The target was a RelE/ParE family toxin from a type II toxin-antitoxin system of Cytophagales, and the binder was a 122-residue nanobody. All structures and binding outcomes here were computed with a model, not measured.

Target sequence: MTDIYFSQEAEQQLEEIVNYLSENWSEQVKINFLALLADKLQLIVQMPEMYRRSEKREGLRECVLNRQTVLYYKTTPDSIEVVALLSARRGPDE

Starting nanobody, numbered sequentially along the chain: QVQLQESGGGLVQPGGSLRLSCSASGSTSGIKILGWYRQALGKQRELVANISREGVRIYIDSVKGRFTISRDNAKNMVYLQMNSLKPEDTAVYFCNAIAPSEGDEDNYESYWGQGTQVTVSS

Backbone model:
């Protein structure tokens, strides 16, 4: 059974997204986002290589969650690591 | 509507183990995600682990290798086996369920248990 682990960076980013959605949109939008995330993670477990390799982040694959958020992950023999959850429109901030 | 009841919390020494259980009742056939969150005094509630109906398990980094989540879909139970407990694991642990809204197409609702205290005392 393949487990998914969030890196500390991804965990922090998820928390920031969840708080942003709850504060700026609604609890309903937050809960729907979590359900969407779970659906995408299930697909990744079933087919770890279905999403394309990232050109910007070597060694990672990228899964578009929605218009606002891209999930970056890598696979190991025993697990999947979610490395980052980043804004699709903001790009890397300096 | 989904109702959740936790059990298994308590006081344990560092390095010890506890097993939390959560029973789901009510409209349980649609539960998509069962999970455990925790809230330490003065802190925000944080995810610990989730498990999908199909058995996909998600963990935060700080519990990797120490905690194991499992679920029994036939009994509508979710469990958290907590090994190698540390003082920083001290918190109220809440069971959570995410299920489709009753009578509402693509929307989900989140349901919470009352919480169970886990205290790891050095």
């Amino acid at each position: 059974m393949t487990d998914i682990y969030f890196s500390q960076e991804a965990e922090q980013q998820l928390e920031e997204i969840v708080n942003y959605l709850s504060e700026n949109w609604s609890e309903q939008v937050k809960i729907n986002f979590l359900a969407l995330l779970a659906d995408k993670l299930q697909l990744i477990v079933q087919m770890p290589e279905m999403y394309r390799r990232s050109e910007k982040r070597e060694g990672l694959r990228e899964c578009v969650l929605n218009r606002q958020t891209v999930l970056y992950y890598k696979t190991t023999p025993d697990s999947i690591e979610v490395v980052a959850l980043l804004s699709a429109r903001r790009g890397p901030d300096e | 509507q989904v109702q959740l009841q936790e059990s298994g919390g308590g006081l344990v020494q560092p390095g010890g183990s506890l097993r939390l259980s959560c029973s789901a009742s009510g409209s349980t056939s649609g539960i998509k995600i069962l999970g455990w969150y925790r809230q330490a005094l003065g802190k925000q509630r944080e995810l610990v682990a989730n498990i999908s109906r199909e058995g996909v398990r998600i963990y935060i980094d700080s519990v990797k290798g120490r905690f194991t989540i499992s679920r029994d879909n036939a009994k509508n139970m979710v469990y958290l086996q907590m090994n190698s407990l540390k003082p920083e694991d001290t918190a109220v642990y809440f069971c959570n369920a995410i299920a489709p809204s009753e009578g509402d197409e693509d929307n989900y609702e989140s349901y919470w248990g009352q919480g169970t205290q886990v205290t790891v005392s050095s």

The starting design sat across a target strand and helix. In CDR2, Arg57 and Tyr59 paired their backbones with the target strand at Ile4 and Phe6, while Val56 and Ile58 packed beside it. CDR1 and CDR3 lay along the helix from target Gln28 to Asp39. Each step edited the reference, meaning the best design up to that point, and was compared with it.

## Step 1: K32L and R57D

Relative to the reference, K32L with R57D was predicted to strongly disfavor complex formation. Binder Lys32 had touched target Ala35 and formed a salt bridge with Asp39, while binder Arg57 had bridged to target Asp3. The variant could not be placed reliably. Leucine cannot pair with an acid, and aspartate would likely repel one, so either edit could have contributed.

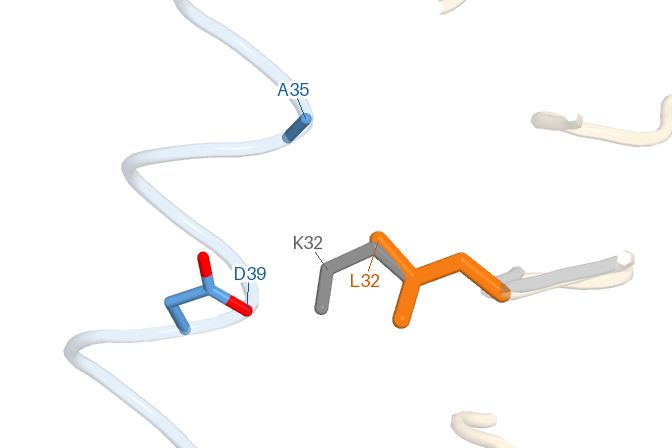
K32L overlaid on the earlier pose near target Ala35 and Asp39, with the old side chain gray, the new one orange and target residues blue. These views use one predicted model apiece and draw its polar contacts as dashes; the description keeps to bonds found in a majority of the models.

## Step 2: R57K and I58G

The binder bearing R57K and I58G was expected to stick to the target far worse than the reference. Its position was left uncertain. Binder Ile58 had packed against target Ile4, Phe6 and Leu41. Lysine preserved the charge at 57, whereas glycine removed a hydrophobic side chain and would loosen the strand, making I58G the likelier cause.

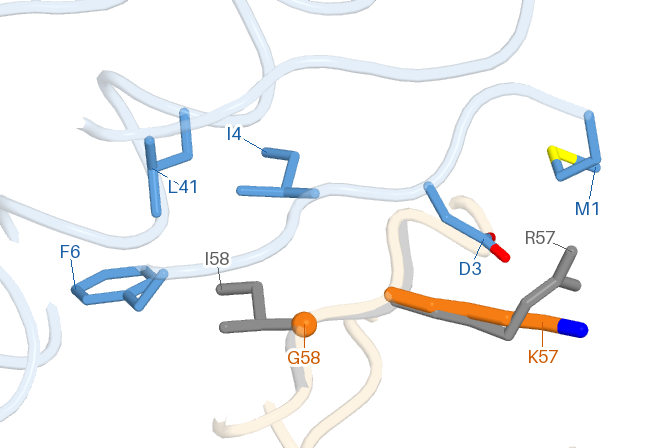
R57K and I58G overlaid on the earlier pose, with target Asp3, Ile4, Phe6 and Leu41.

## Step 3: E54T and V56H

Benchmarked against the reference, the E54T and V56H variant ranked far lower for predicted binding. Binder Glu54 had rested on target Gln42, and binder Val56 had nestled among target Ile4, Gln42 and Val45. No dependable pose emerged. A larger, polar histidine may fit that partly hydrophobic site poorly, though the edits were not tested separately.

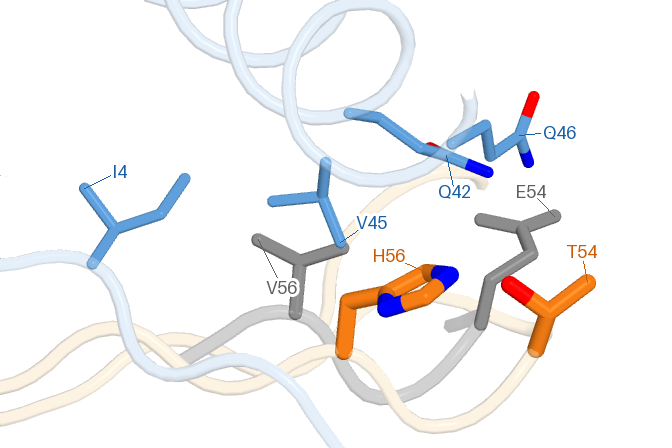
V56H and E54T with target Ile4, Gln42, Val45 and Gln46.

## Step 4: I98R and Y108F

In the model, I98R with Y108F strongly disfavored complex formation. Binder Ile98 had packed on target Leu34. Binder Tyr108 had lain against target Ala35 and made hydrogen bonds involving backbone with Gln28 and Asn32. The new arrangement was unresolved. Placing a charge against leucine seemed more disruptive than removing a hydroxyl, but both remained possible causes.

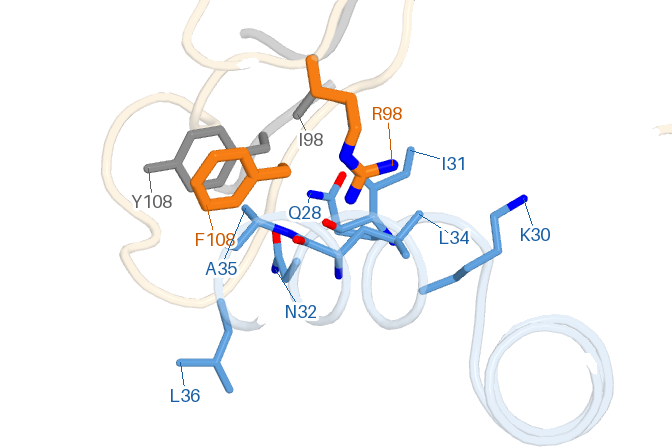
Y108F and I98R overlaid on the earlier pose, with target Gln28, Asn32, Leu34 and Ala35.

## Step 5: R57M and I58V

The binder carrying R57M and I58V was predicted to hold the target far less well than the reference. It found no trustworthy placement. Methionine removed the binder's positive charge facing target Asp3, and valine shortened the side chain that had reached target Leu41. The loss could not be assigned to either edit alone.

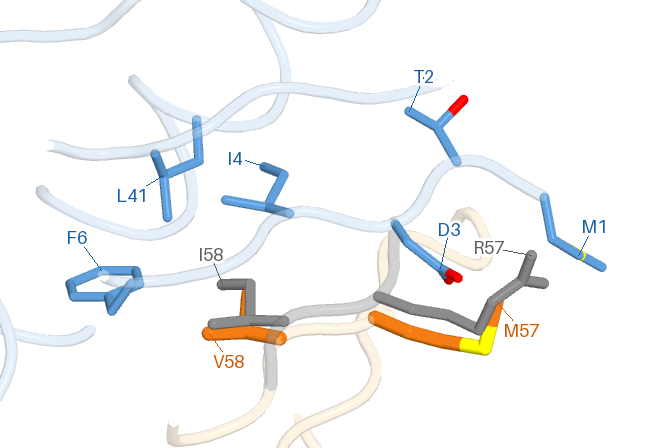
R57M and I58V with target Asp3, Ile4, Phe6 and Leu41.

## Step 6: K32E and S52G

The K32E and S52G variant ranked far below the reference for computed binding. Its docking was ambiguous. Binder Ser52 had only grazed target Gln42, while glutamate at 32 would turn the salt bridge with target Asp39 into a repulsion. Together with step 1, this suggested a preference for a positive charge at 32, although Lys32 was never changed alone.

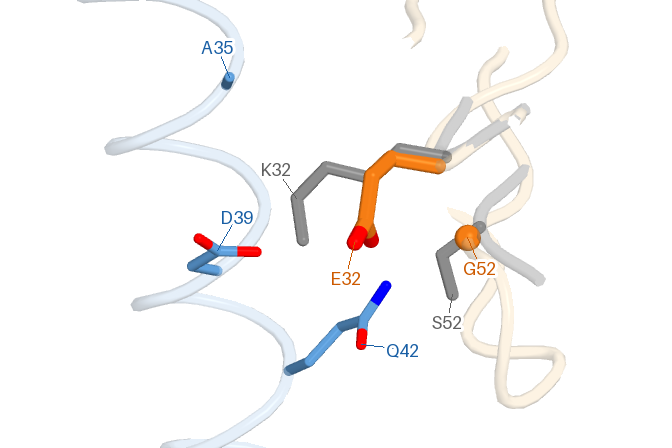
K32E and S52G with target Ala35, Asp39 and Gln42.

## Step 7: E54G and S110E

Relative to the reference, E54G with S110E was predicted to strongly favor complex formation. Binder Ser110 had packed on target Ile31. Glutamate kept that contact and added a salt bridge to target Lys30, despite lying near the like-charged Glu27. Binder Gly54 only brushed target Gln42, where glutamate had packed. The new bridge was a plausible source of the gain, but glycine might also have relaxed the CDR2 turn. Both edits were carried into the new reference.

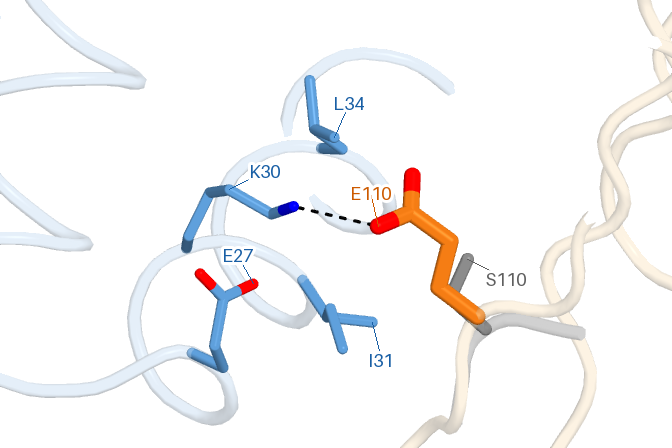
S110E with target Glu27, Lys30, Ile31 and Leu34.

## Step 8: G54E and E110R

The binder with G54E and E110R was expected to stick far worse than the reference. No clear pose was obtained. Position 54 had returned to its starting residue, while arginine at 110 replaced the partner of target Lys30 with a like charge. Target Glu27 offered a nearby acid, but apparently did not compensate. This fitted a preference for an acid at 110 without isolating it.

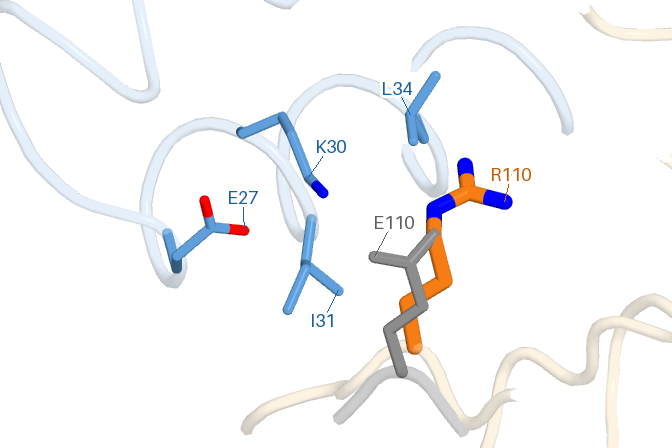
E110R overlaid on the earlier pose, with target Glu27, Lys30, Ile31 and Leu34.

## Step 9: Y59Q and N107G

Against the reference, the Y59Q and N107G variant ranked far lower for modelled binding. Binder Tyr59 had packed on target Asp3 and Tyr5, and binder Asn107 had touched target Gln28 and hydrogen-bonded to Asn32. The model could not settle on a placement. Losing a ring at the strand and a polar side chain at the helix may have weakened both patches.

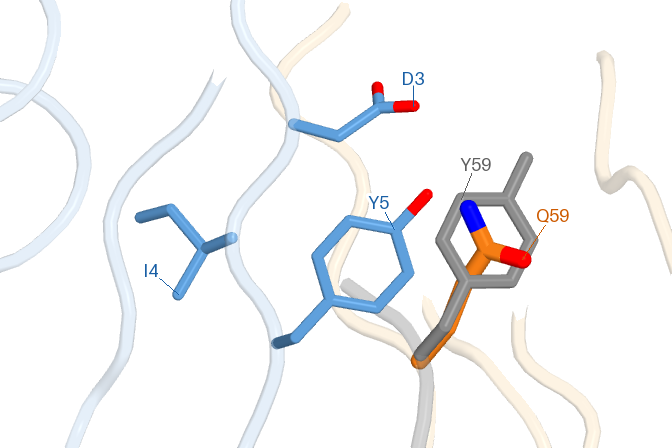
Y59Q with target Asp3, Ile4 and Tyr5.

## Step 10: Y59I and I98D

Y59I with I98D was computed to strongly disfavor complex formation. The resulting pose was too uncertain to read. Isoleucine lacked the flat ring that binder Tyr59 had laid against target Tyr5, and aspartate at 98 would put a charge against target Leu34. Charges of both signs at 98 had now fared badly, each alongside another edit.

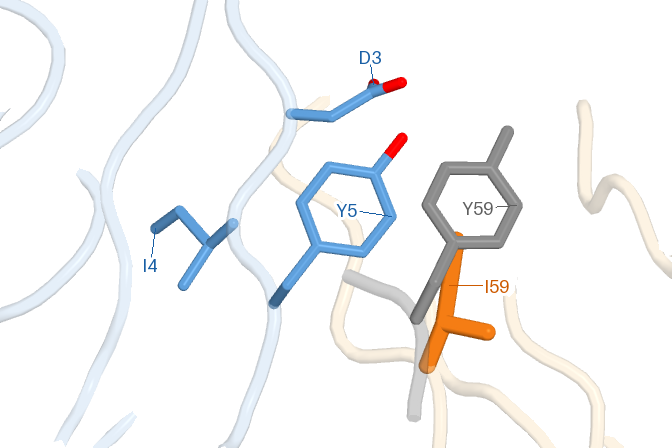
Y59I with target Asp3, Ile4 and Tyr5.

## Step 11: I58V and G103D

The binder bearing I58V and G103D was predicted to stick better than the reference. Binder Val58 still packed on target Ile4 and Phe6 but no longer reached Leu41. Binder position 103 made no lasting target contact before or after. These contacts did not explain the gain. Valine was evidently tolerated here, which cast suspicion on R57M in step 5, though the background had since changed. The reference now took on both edits.

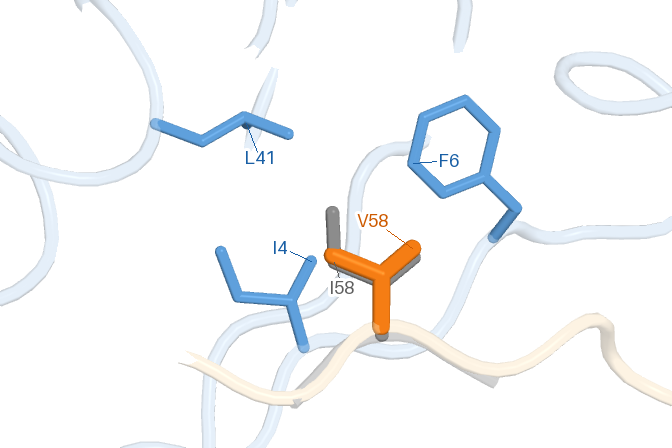
I58V with target Ile4, Phe6 and Leu41.

## Step 12: R57K and E109D

The R57K and E109D variant ranked about level with the reference for predicted binding. Binder Lys57 kept the backbone hydrogen bond to target Ile4 but lost arginine's packing and salt bridge with Asp3. Binder Asp109 skimmed target Gln28 and Ile31, much as glutamate had skimmed Ile31. The bridge therefore appeared dispensable. Neither edit was kept.

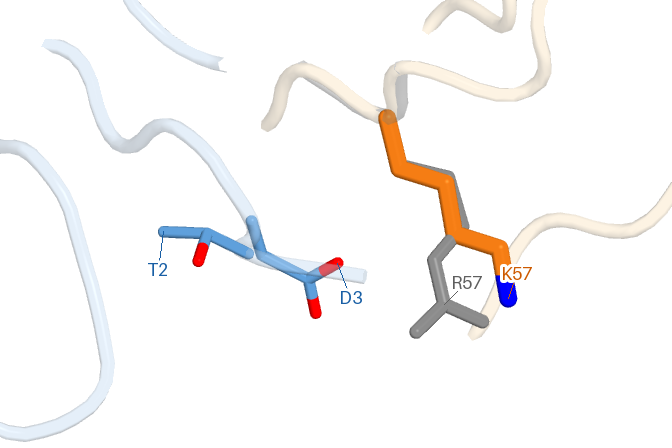
R57K with target Thr2 and Asp3.

## Step 13: G30N and R57K

In the model, G30N with R57K left complex formation essentially unaffected. Binder position 30 had no steady partner as either glycine or asparagine. This time binder Lys57 packed on target Asp3 and held the backbone bond to Ile4, still without a salt bridge. The reference was unchanged.

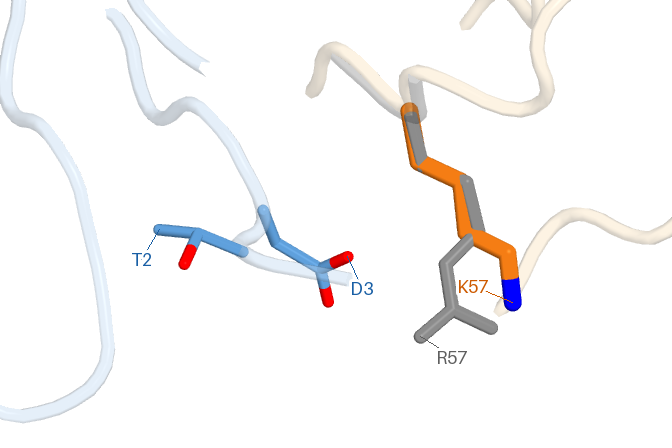
R57K beside target Thr2 and Asp3.

## Step 14: R57K and S101N

The binder with R57K and S101N was expected to stick about as well as the reference. Neither serine nor asparagine at binder position 101 consistently met the target. Binder Lys57 retained only the backbone bond to target Ile4, suggesting that strand pairing mattered more than direct contact with Asp3. The reference stood.

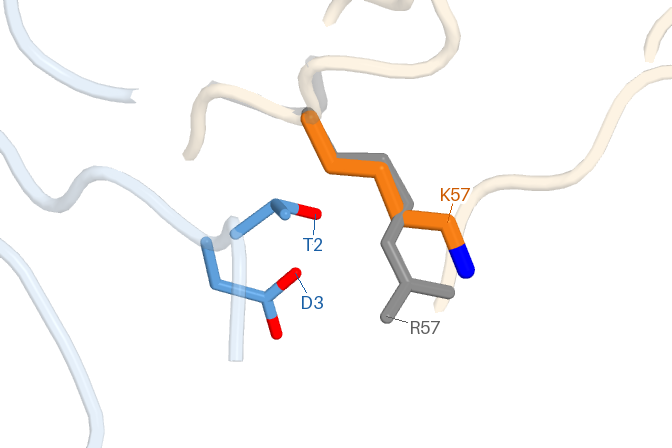
R57K near target Thr2 and Asp3.

## Step 15: Y59W and Y108I

Benchmarked against the reference, the Y59W and Y108I variant ranked far lower for computed binding. Binder Trp59 preserved tyrosine's packing and strand pairing. Binder Ile108 kept its contacts with target Gln28 and Ala35 and added Ile31, but lost the hydrogen bond to Asn32. Binder Asn107 also lost its hold on target Gln28 and Asn32, and binder Lys32 slipped off target Ala35. With the losses clustered on the helix, Y108I was the likelier cause, perhaps because a branched side chain shifted CDR3.

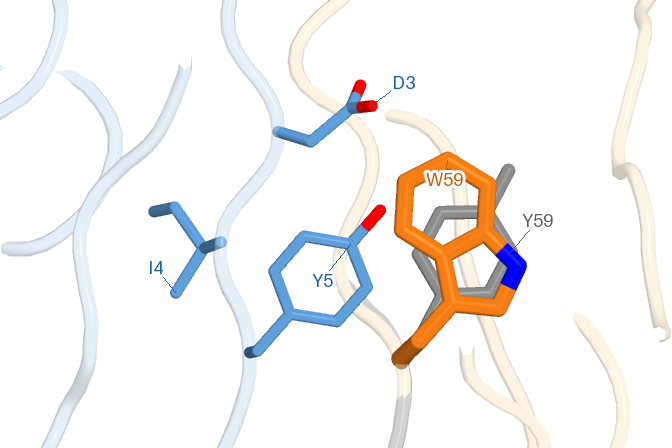
Y59W with target Asp3, Ile4 and Tyr5.

## Step 16: R53S and R57K

R53S with R57K was predicted to leave complex formation much as it was in the reference. Binder position 53 had no persistent target contact with either side chain. Binder Lys57 again gave up target Asp3 while staying bonded to the Ile4 backbone. Neither edit was carried forward.

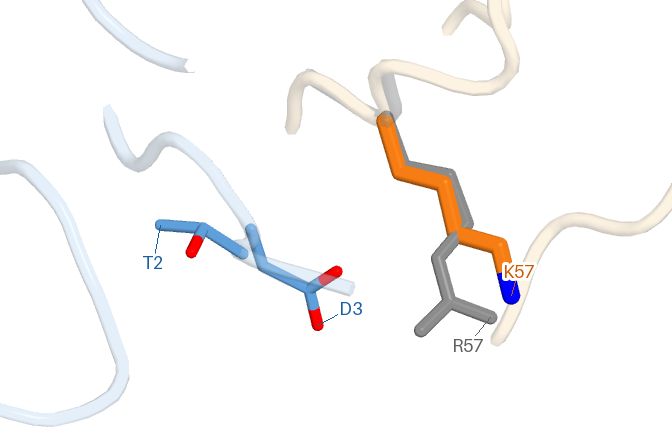
R57K shown with target Thr2 and Asp3.

## The final design

The best design came from step 11 and carried E54G, I58V, G103D and S110E. Its predicted binding was far better than the starting design's, and its interface was modelled with confidence. Unedited framework residues had also gained contacts: binder Gln44 hydrogen-bonded to target Asn19, and binder Asp61 paired with the target Phe6 backbone while packing on Ser7 and Gln8.

Final sequence: QVQLQESGGGLVQPGGSLRLSCSASGSTSGIKILGWYRQALGKQRELVANISRGGVRVYIDSVKGRFTISRDNAKNMVYLQMNSLKPEDTAVYFCNAIAPSEDDEDNYEEYWGQGTQVTVSS

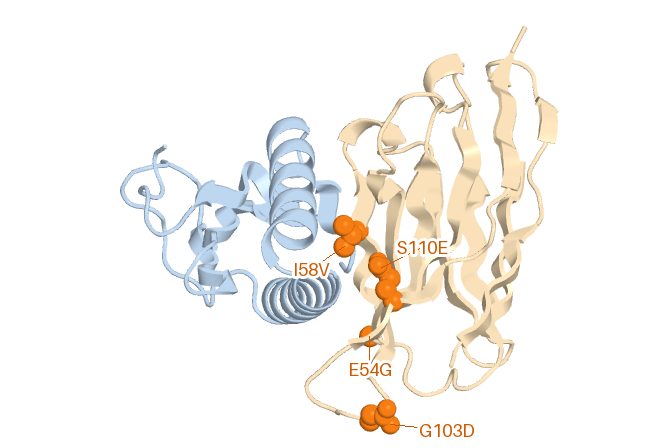
The final complex, with the target pale blue, the binder pale orange and side chains that differ from the start as orange spheres.

## What this target wants

At the target strand, the predictions favored backbone pairing through binder positions 57 and 59, supported by valine at 56, valine or isoleucine at 58 and tyrosine at 59. Either arginine or lysine served at 57 in the improved background. Along the target helix, they favored binder Lys32 facing Asp39, a hydrophobic residue at 98 against Leu34, Asn107 and Tyr108 against Gln28 and Asn32, and glutamate at 110 reaching Lys30. Gly54 and Asp103 accompanied gains without a clear role, and binder positions 30, 53, 101 and 109 tolerated the changes tried.

The predictions argued against like charges facing target Asp3, Lys30 or Asp39. They also disfavored histidine at binder position 56, glycine at 58 or 107, a charge at 98, and replacement of either Tyr59 or Tyr108. Because every step combined edits, these preferences for individual positions remain inferences.